An antibody Fv against a CopG family regulator

Our target is a CopG family transcriptional regulator from Bacteroidota. The site is a stretch of helix and the strands beside it, where hydrophobic side chains lie among polar and charged ones.

The target sequence is: MEKLRITGILIKDRIKEAGRTQKVLSEYGHIIRSRMGYHEVSEEICSRVGTIVLTLGGKIEEQDKMMQELQNIGGIEVKEMVFEL

Our starting Fv is: VH: QVQLVQSGAEVKKPGASVKVSCKASGYTFTEHKISWVRQAPGQGIEWMGWIFPKHDSTNYAQKVQGRVTMTTDRSTSTAYMDLRSLRSDDTAVYYCARLNTIGGDDSDEDLVKGVWGQGTTVTVSS VL: DVVMTQSPLSLPVTLGQPASISCRSSQSLLQIGFDIYLNWFQQRPGQSPRRLIYKVSNRVSGVPDRFSGSGSGTDFTLKISRVEAEDVGFYYCMQEDFVQMTFGGGTKVEIK

A model of the two together, with the target as the first chain:
């Protein structure tokens, strides 16, 4: 494994988009290597948004397909960090 | 009616393998994960892994990683769990079950309740 | 992986009295913006387990309203407001996430 892929997901409308997001994550659970939730102590910043951070594995084609399905969900933002190992 | 019907009891020696079947009916087989769990005599429930026929994908619990293989046959709507290199502490009742609720519809009573097979007793003894 | 720890392991109760079972996760299950998939199962003697509670506090259809769930983060509780004879058996918490499921060790409820 030559790269580390970390994916961040921000959900701006928690009620509707969380369900769609969780369905995609569940369907691709076999390529999710780790999951970290975000805890925010500031009442002002995160009362309405949802966040999750993932580390992905498995075939690159499946990772790309999962990312496409996430990006097709309106009302979320998906970002990734790629590190060389 | 959603049903999971498992194969019969097995008696095995240490070092052997066992393959348990789970025939599903009453729902679209490819749309739901099937989990395998086990319960040793007098002990709690241990999750072994799931298989998702839609993606032909699996995830196994760390304790059994490397010794378990889960497969399906879509033409018969049947899931299989193959556990190798059996040890005496693998003696348990093995269940297949539809347990996953994430992303599902809360109004689907079978999803929310969960669906369990009747269990398959596997005894590993010398 | 997430470890689920239940207490007590054995809970003798008097008929008609309340019972409370605790479940603690090794990692917070709280994700801002997402549901918490913490479940409670009941296993009566000689039977397969059945789900009582899903998403921390929602009763499955047909489960008596004397059962209630609560909690967040790492600490979760199942309460039975008035224990009845039919409530004898084992109770398990279970977390589900996108990757794996983890059951607690179980709590035996019995009438003293």

Numbering is sequential along each chain. Binder residues always carry VH or VL, and all others belong to the target. Every structure and binding effect here, however believable, is computed rather than measured.

At the start, the second VH loop lies along target residues E27 to H30, while the third VL loop covers L25, S26 and R35. Each design is built on the best one so far, which we call the template.

We begin with VH K33S, VL Q31W and VL G33I. The lysine hydrogen-bonds to S26, the glutamine grazes G37 and I52, and the glycine brushes R14 and A18. Predicted binding is reduced, and no reliable pose emerges. Lost hydrogen bonds or added bulk could be responsible.

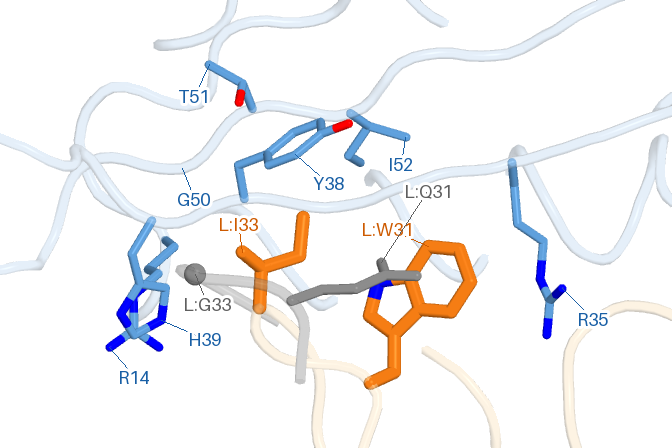
VL G33I and VL Q31W near target R14, R35 and I52, with old side chains gray, new ones orange and target residues blue. These views use one predicted model apiece and draw its polar contacts as dashes; some don't hold up in repeat predictions, and the text doesn't count them.

Next come VH S57R, VL I32L and VL F98M. The serine rests against H30, the isoleucine has no steady partner, and the phenylalanine spans Q22, L25, S26 and R35. Predicted affinity decreases sharply, leaving the complex uncertain. Arginine may crowd H30, or methionine may replace the ring poorly.

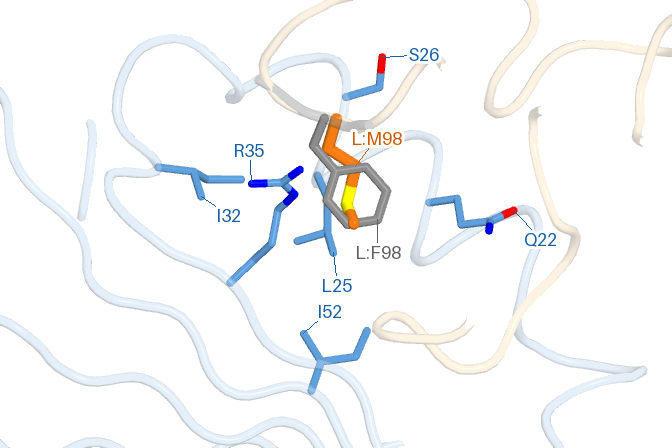
VL F98M among target Q22, L25, S26 and R35.

Now take VL Q31G alone, removing the side chain that grazes G37 and I52. Predicted binding is improved, and this becomes the template. The glycine lightly touches Q22 and H39, and VL I32 now meets A18. A smaller residue probably gives the loop room to settle.

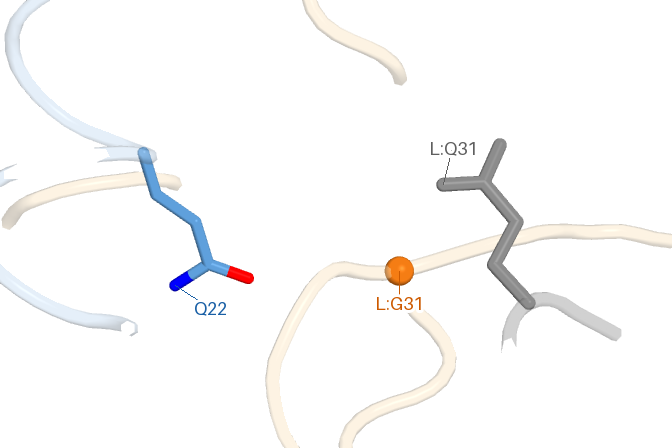
VL Q31G near target Q22, with the old binder laid onto the new pose.

On that template we try VH K33W, VL L30M and VL F34L. The lysine bonds to S26, the leucine lies against G37, and the phenylalanine covers R14 and I15. The set is predicted to be very harmful, with no dependable pose. Tryptophan may fit badly at a polar contact, though any of the three could contribute.

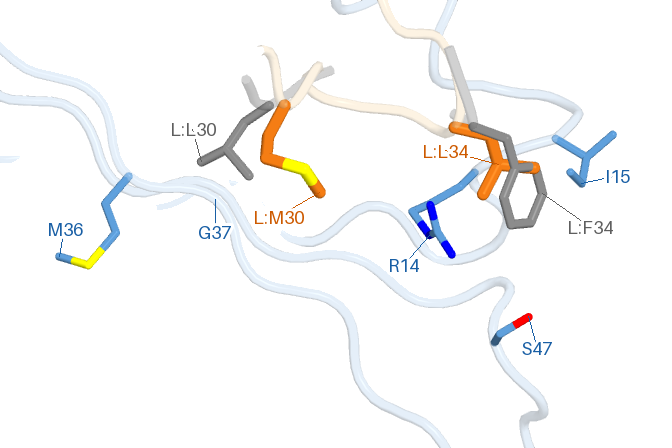
VL F34L and VL L30M near target R14, I15 and G37.

VL Y37G removes a tyrosine that hydrogen-bonds to Q22. Predicted binding is greatly reduced, and the Fv cannot be placed with confidence. In this template, the tyrosine seems to provide support that nothing else replaces.

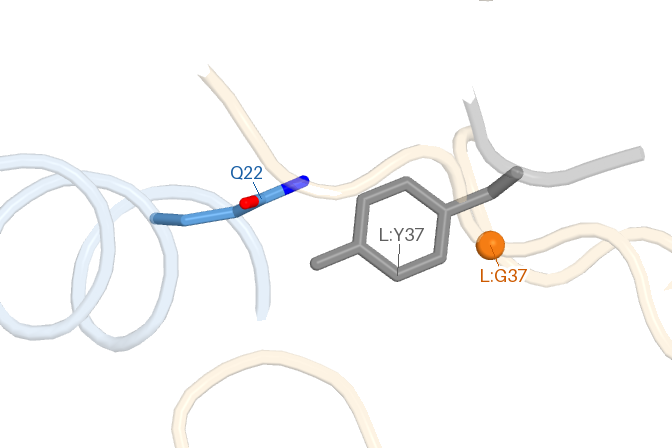
VL Y37G beside target Q22.

VL G31N adds a short amide where glycine brushes Q22 and H39. Predicted binding is essentially unchanged, so glycine stays. The asparagine grazes R14 and H39, and VL I32 leaves A18, which suggests that this contact is dispensable.

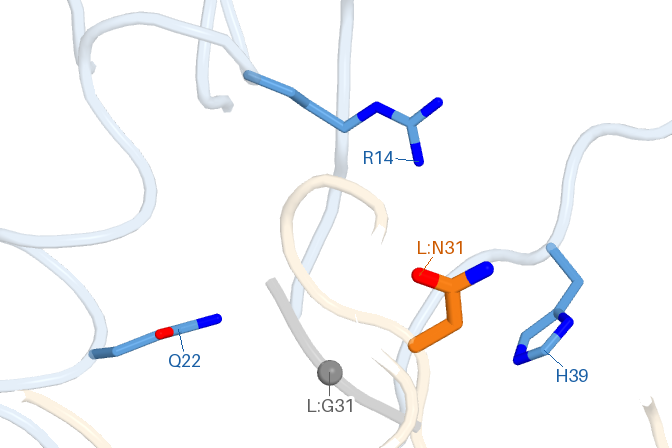
VL G31N near target R14, Q22 and H39.

Consider VH I102M with VL D97Y. The isoleucine sits against Q22, and the aspartate forms a salt bridge with R35. Predicted affinity decreases steeply, and there is no trustworthy pose. Losing the charge pair is a plausible cause, but we cannot separate the two changes.

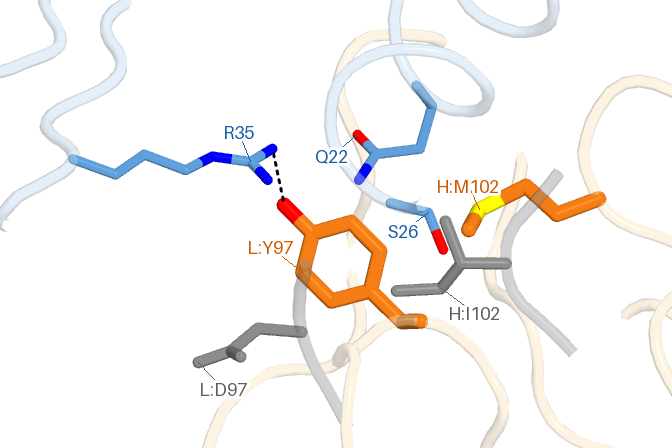
VH I102M and VL D97Y near target Q22, S26 and R35.

Another pair is VH H55K and VL F98S. The histidine hydrogen-bonds to E27 and touches Y28, while the phenylalanine spans Q22, L25, S26 and R35. Predicted binding is much reduced, with no settled complex. Serine is probably too small and polar for that patch, although the lysine may share the blame.

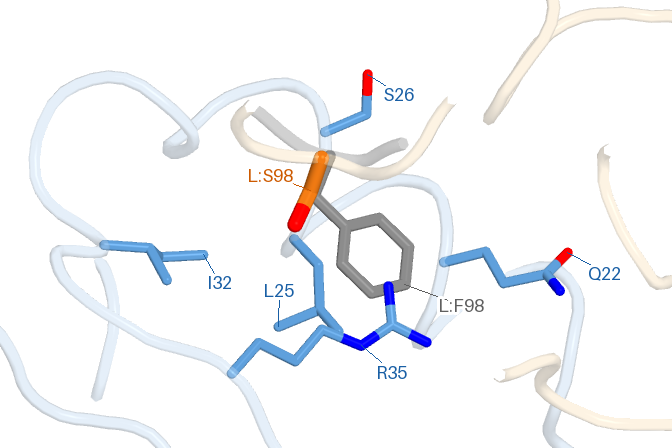
VL F98S among target Q22, L25, S26 and R35.

VL G31E puts an acid in place of the glycine near Q22 and H39. This is predicted to be very harmful, and no reliable contacts are available to explain it. Since asparagine is tolerated and glutamine does less well, length may matter, with negative charge adding a further penalty.

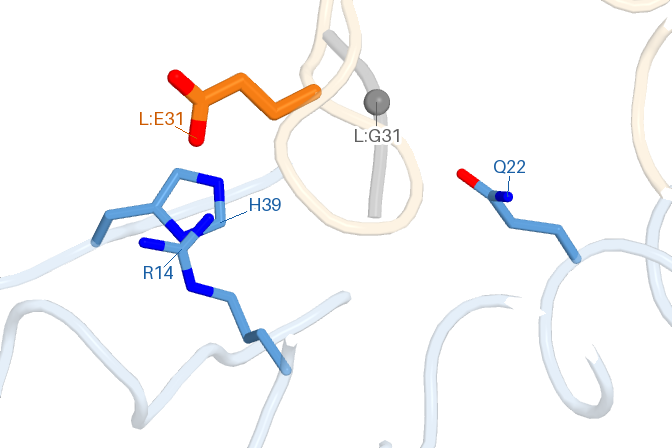
VL G31E laid onto the earlier design's pose, near target R14, Q22 and H39.

With VL F34H, the ring against R14 and I15 becomes smaller and more polar. The change is predicted to be harmless, but is not kept. Histidine holds on to I15 alone, and VH H55 loses its hydrogen bond to E27. A ring against I15 may be enough here.

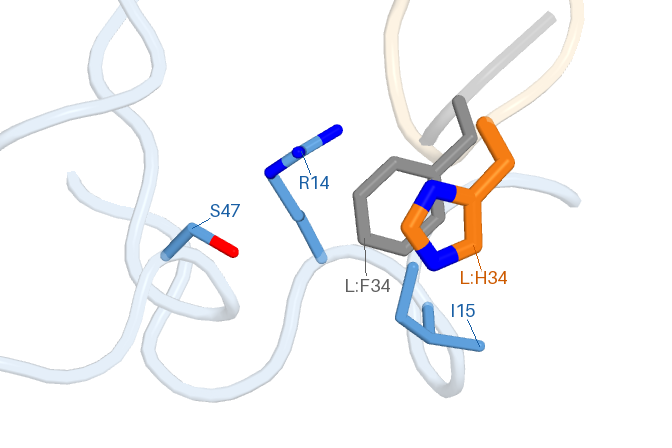
VL F34H beside target R14, I15 and S47.

Now we combine VL L30I, at the contact with G37, and VL F98L, at the patch of Q22, L25, S26 and R35. Predicted binding is about unchanged, and the template stands. The isoleucine makes no steady contact, while the new leucine retains L25 and S26. A branched hydrophobic residue can apparently do the ring's essential work.

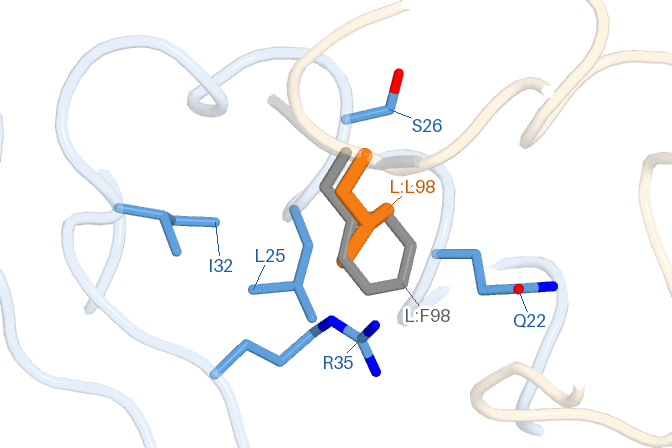
VL F98L among target Q22, L25, S26 and R35.

VL L30F with VL F34H alters the leucine on G37 and the ring on R14 and I15. We see a large decrease in predicted affinity, and no convincing pose. Because the histidine alone is tolerated, suspicion falls on the bulk of VL F30, by itself or in this combination.

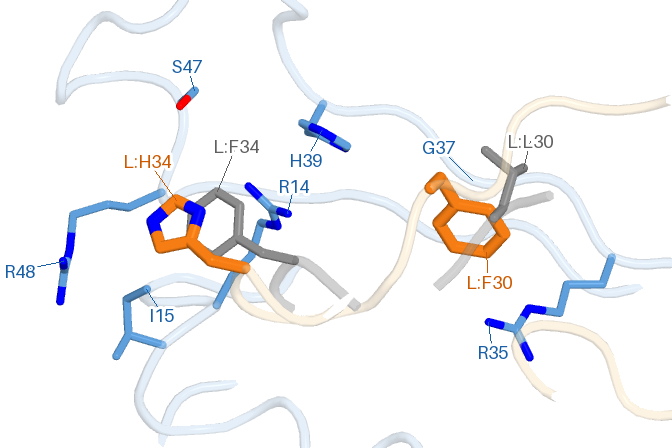
VL L30F and VL F34H near target R14, I15 and G37.

Next are VH S57G and VL Q100M. The serine rests against H30, and the glutamine has no steady partner. Predicted affinity increases, and both changes enter the template. The new residues only graze H30 and R35, respectively. However, VH H55 trades its earlier contacts for packing against H30 and a hydrogen bond to the E27 backbone, and VH N59 bonds to the G29 backbone. Glycine may let this loop reseat, though neither change is tested alone.

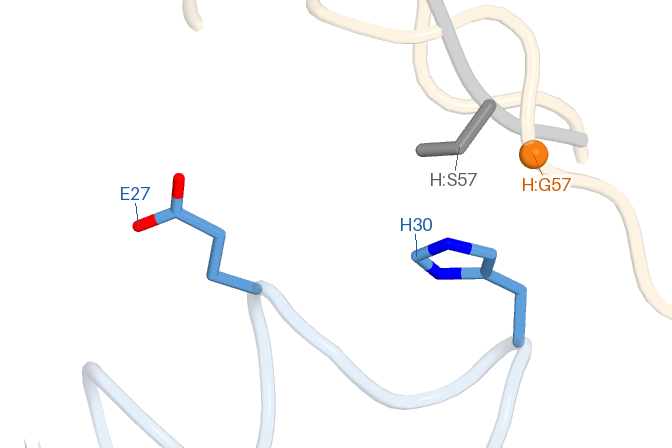
VH S57G near target E27 and H30.

Then we make VH F52L, VL G33F and VL Y37G. The phenylalanine lies against E27, the glycine's backbone hydrogen-bonds to R14, and the tyrosine both touches and bonds to Q22. Together they are predicted to be helpful, and all three are carried forward. VH L52 still meets E27, while VL G37 has no steady contact and VL I32 leaves Q22. The new VL F33 nestles among I11, A18, T21, Q22, L25 and I52. Filling this largely hydrophobic pocket may outweigh the tyrosine's loss, so costly on its own, and that loss may even make room for the ring.

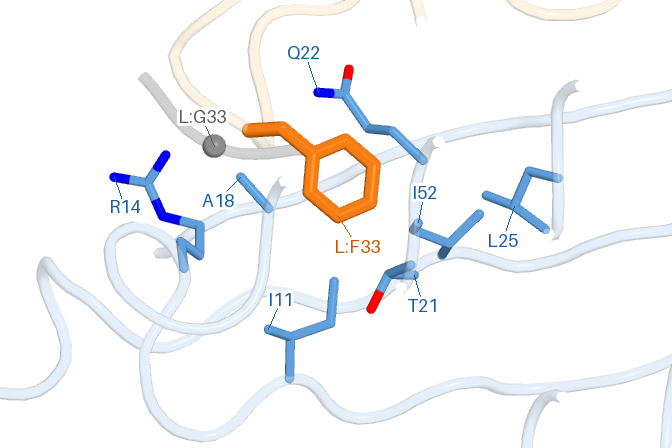
VL G33F among target I11, A18, T21, Q22, L25 and I52.

Now take VH T58A, VL F34K and VL D97G. The threonine brushes H30, the phenylalanine covers R14 and I15, and the aspartate pairs with R35. Predicted binding is reduced. Alanine still brushes H30, but neither new VL residue holds a contact, and VH N59 loses its bond to G29. VH E31 gains a salt bridge to K23, though like charges also draw close nearby. The lost packing and the lost R35 bridge probably outweigh that gain.

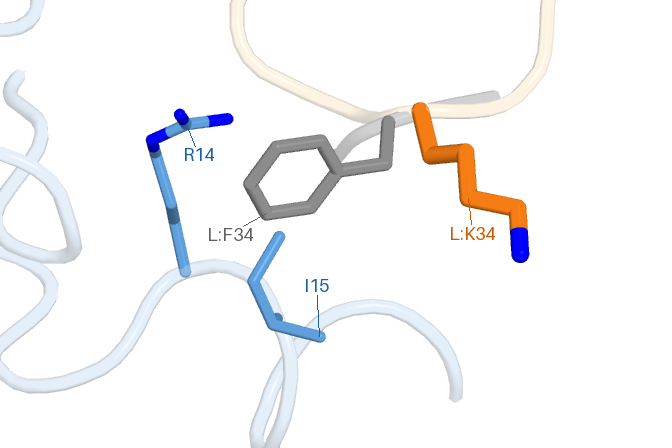
VL F34K beside target R14 and I15.

The best design therefore carries VH F52L, VH S57G, VL Q31G, VL G33F, VL Y37G and VL Q100M. Its predicted binding is greatly improved over the start, with moderate confidence in the modelled interface.

Its sequence is: VH: QVQLVQSGAEVKKPGASVKVSCKASGYTFTEHKISWVRQAPGQGIEWMGWILPKHDGTNYAQKVQGRVTMTTDRSTSTAYMDLRSLRSDDTAVYYCARLNTIGGDDSDEDLVKGVWGQGTTVTVSS VL: DVVMTQSPLSLPVTLGQPASISCRSSQSLLGIFFDIGLNWFQQRPGQSPRRLIYKVSNRVSGVPDRFSGSGSGTDFTLKISRVEAEDVGFYYCMQEDFVMMTFGGGTKVEIK

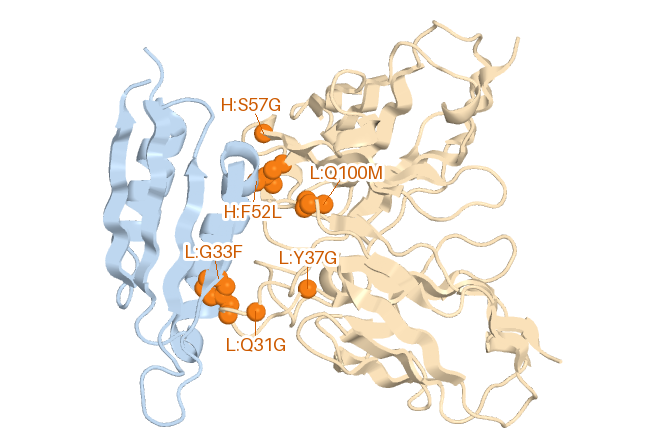
The whole final complex, with the target pale blue, the binder pale orange and side chains that differ from the start as orange spheres.

So what does this target want? The predictions favor two hydrophobic anchors: phenylalanine at VL 33, in the pocket lined by I11, L25 and I52, and phenylalanine or leucine at VL 98, over L25 and S26. Around them they favor a ring at VL 34 against I15, an acid at VL 97 facing R35, and a small, neutral residue at VL 31. Along the polar edge, the best model keeps VH K33 on S26 and VH K54 on E27, with VH H55 and VH N59 bonding to the target backbone on either side of VH G57.

They argue against glutamate at VL 31, probably against a bulky ring at VL 30, and against removing VL Y37 without compensating changes. Stripping away the partners of S26 or R35 also looks risky, although that evidence comes only from combined changes.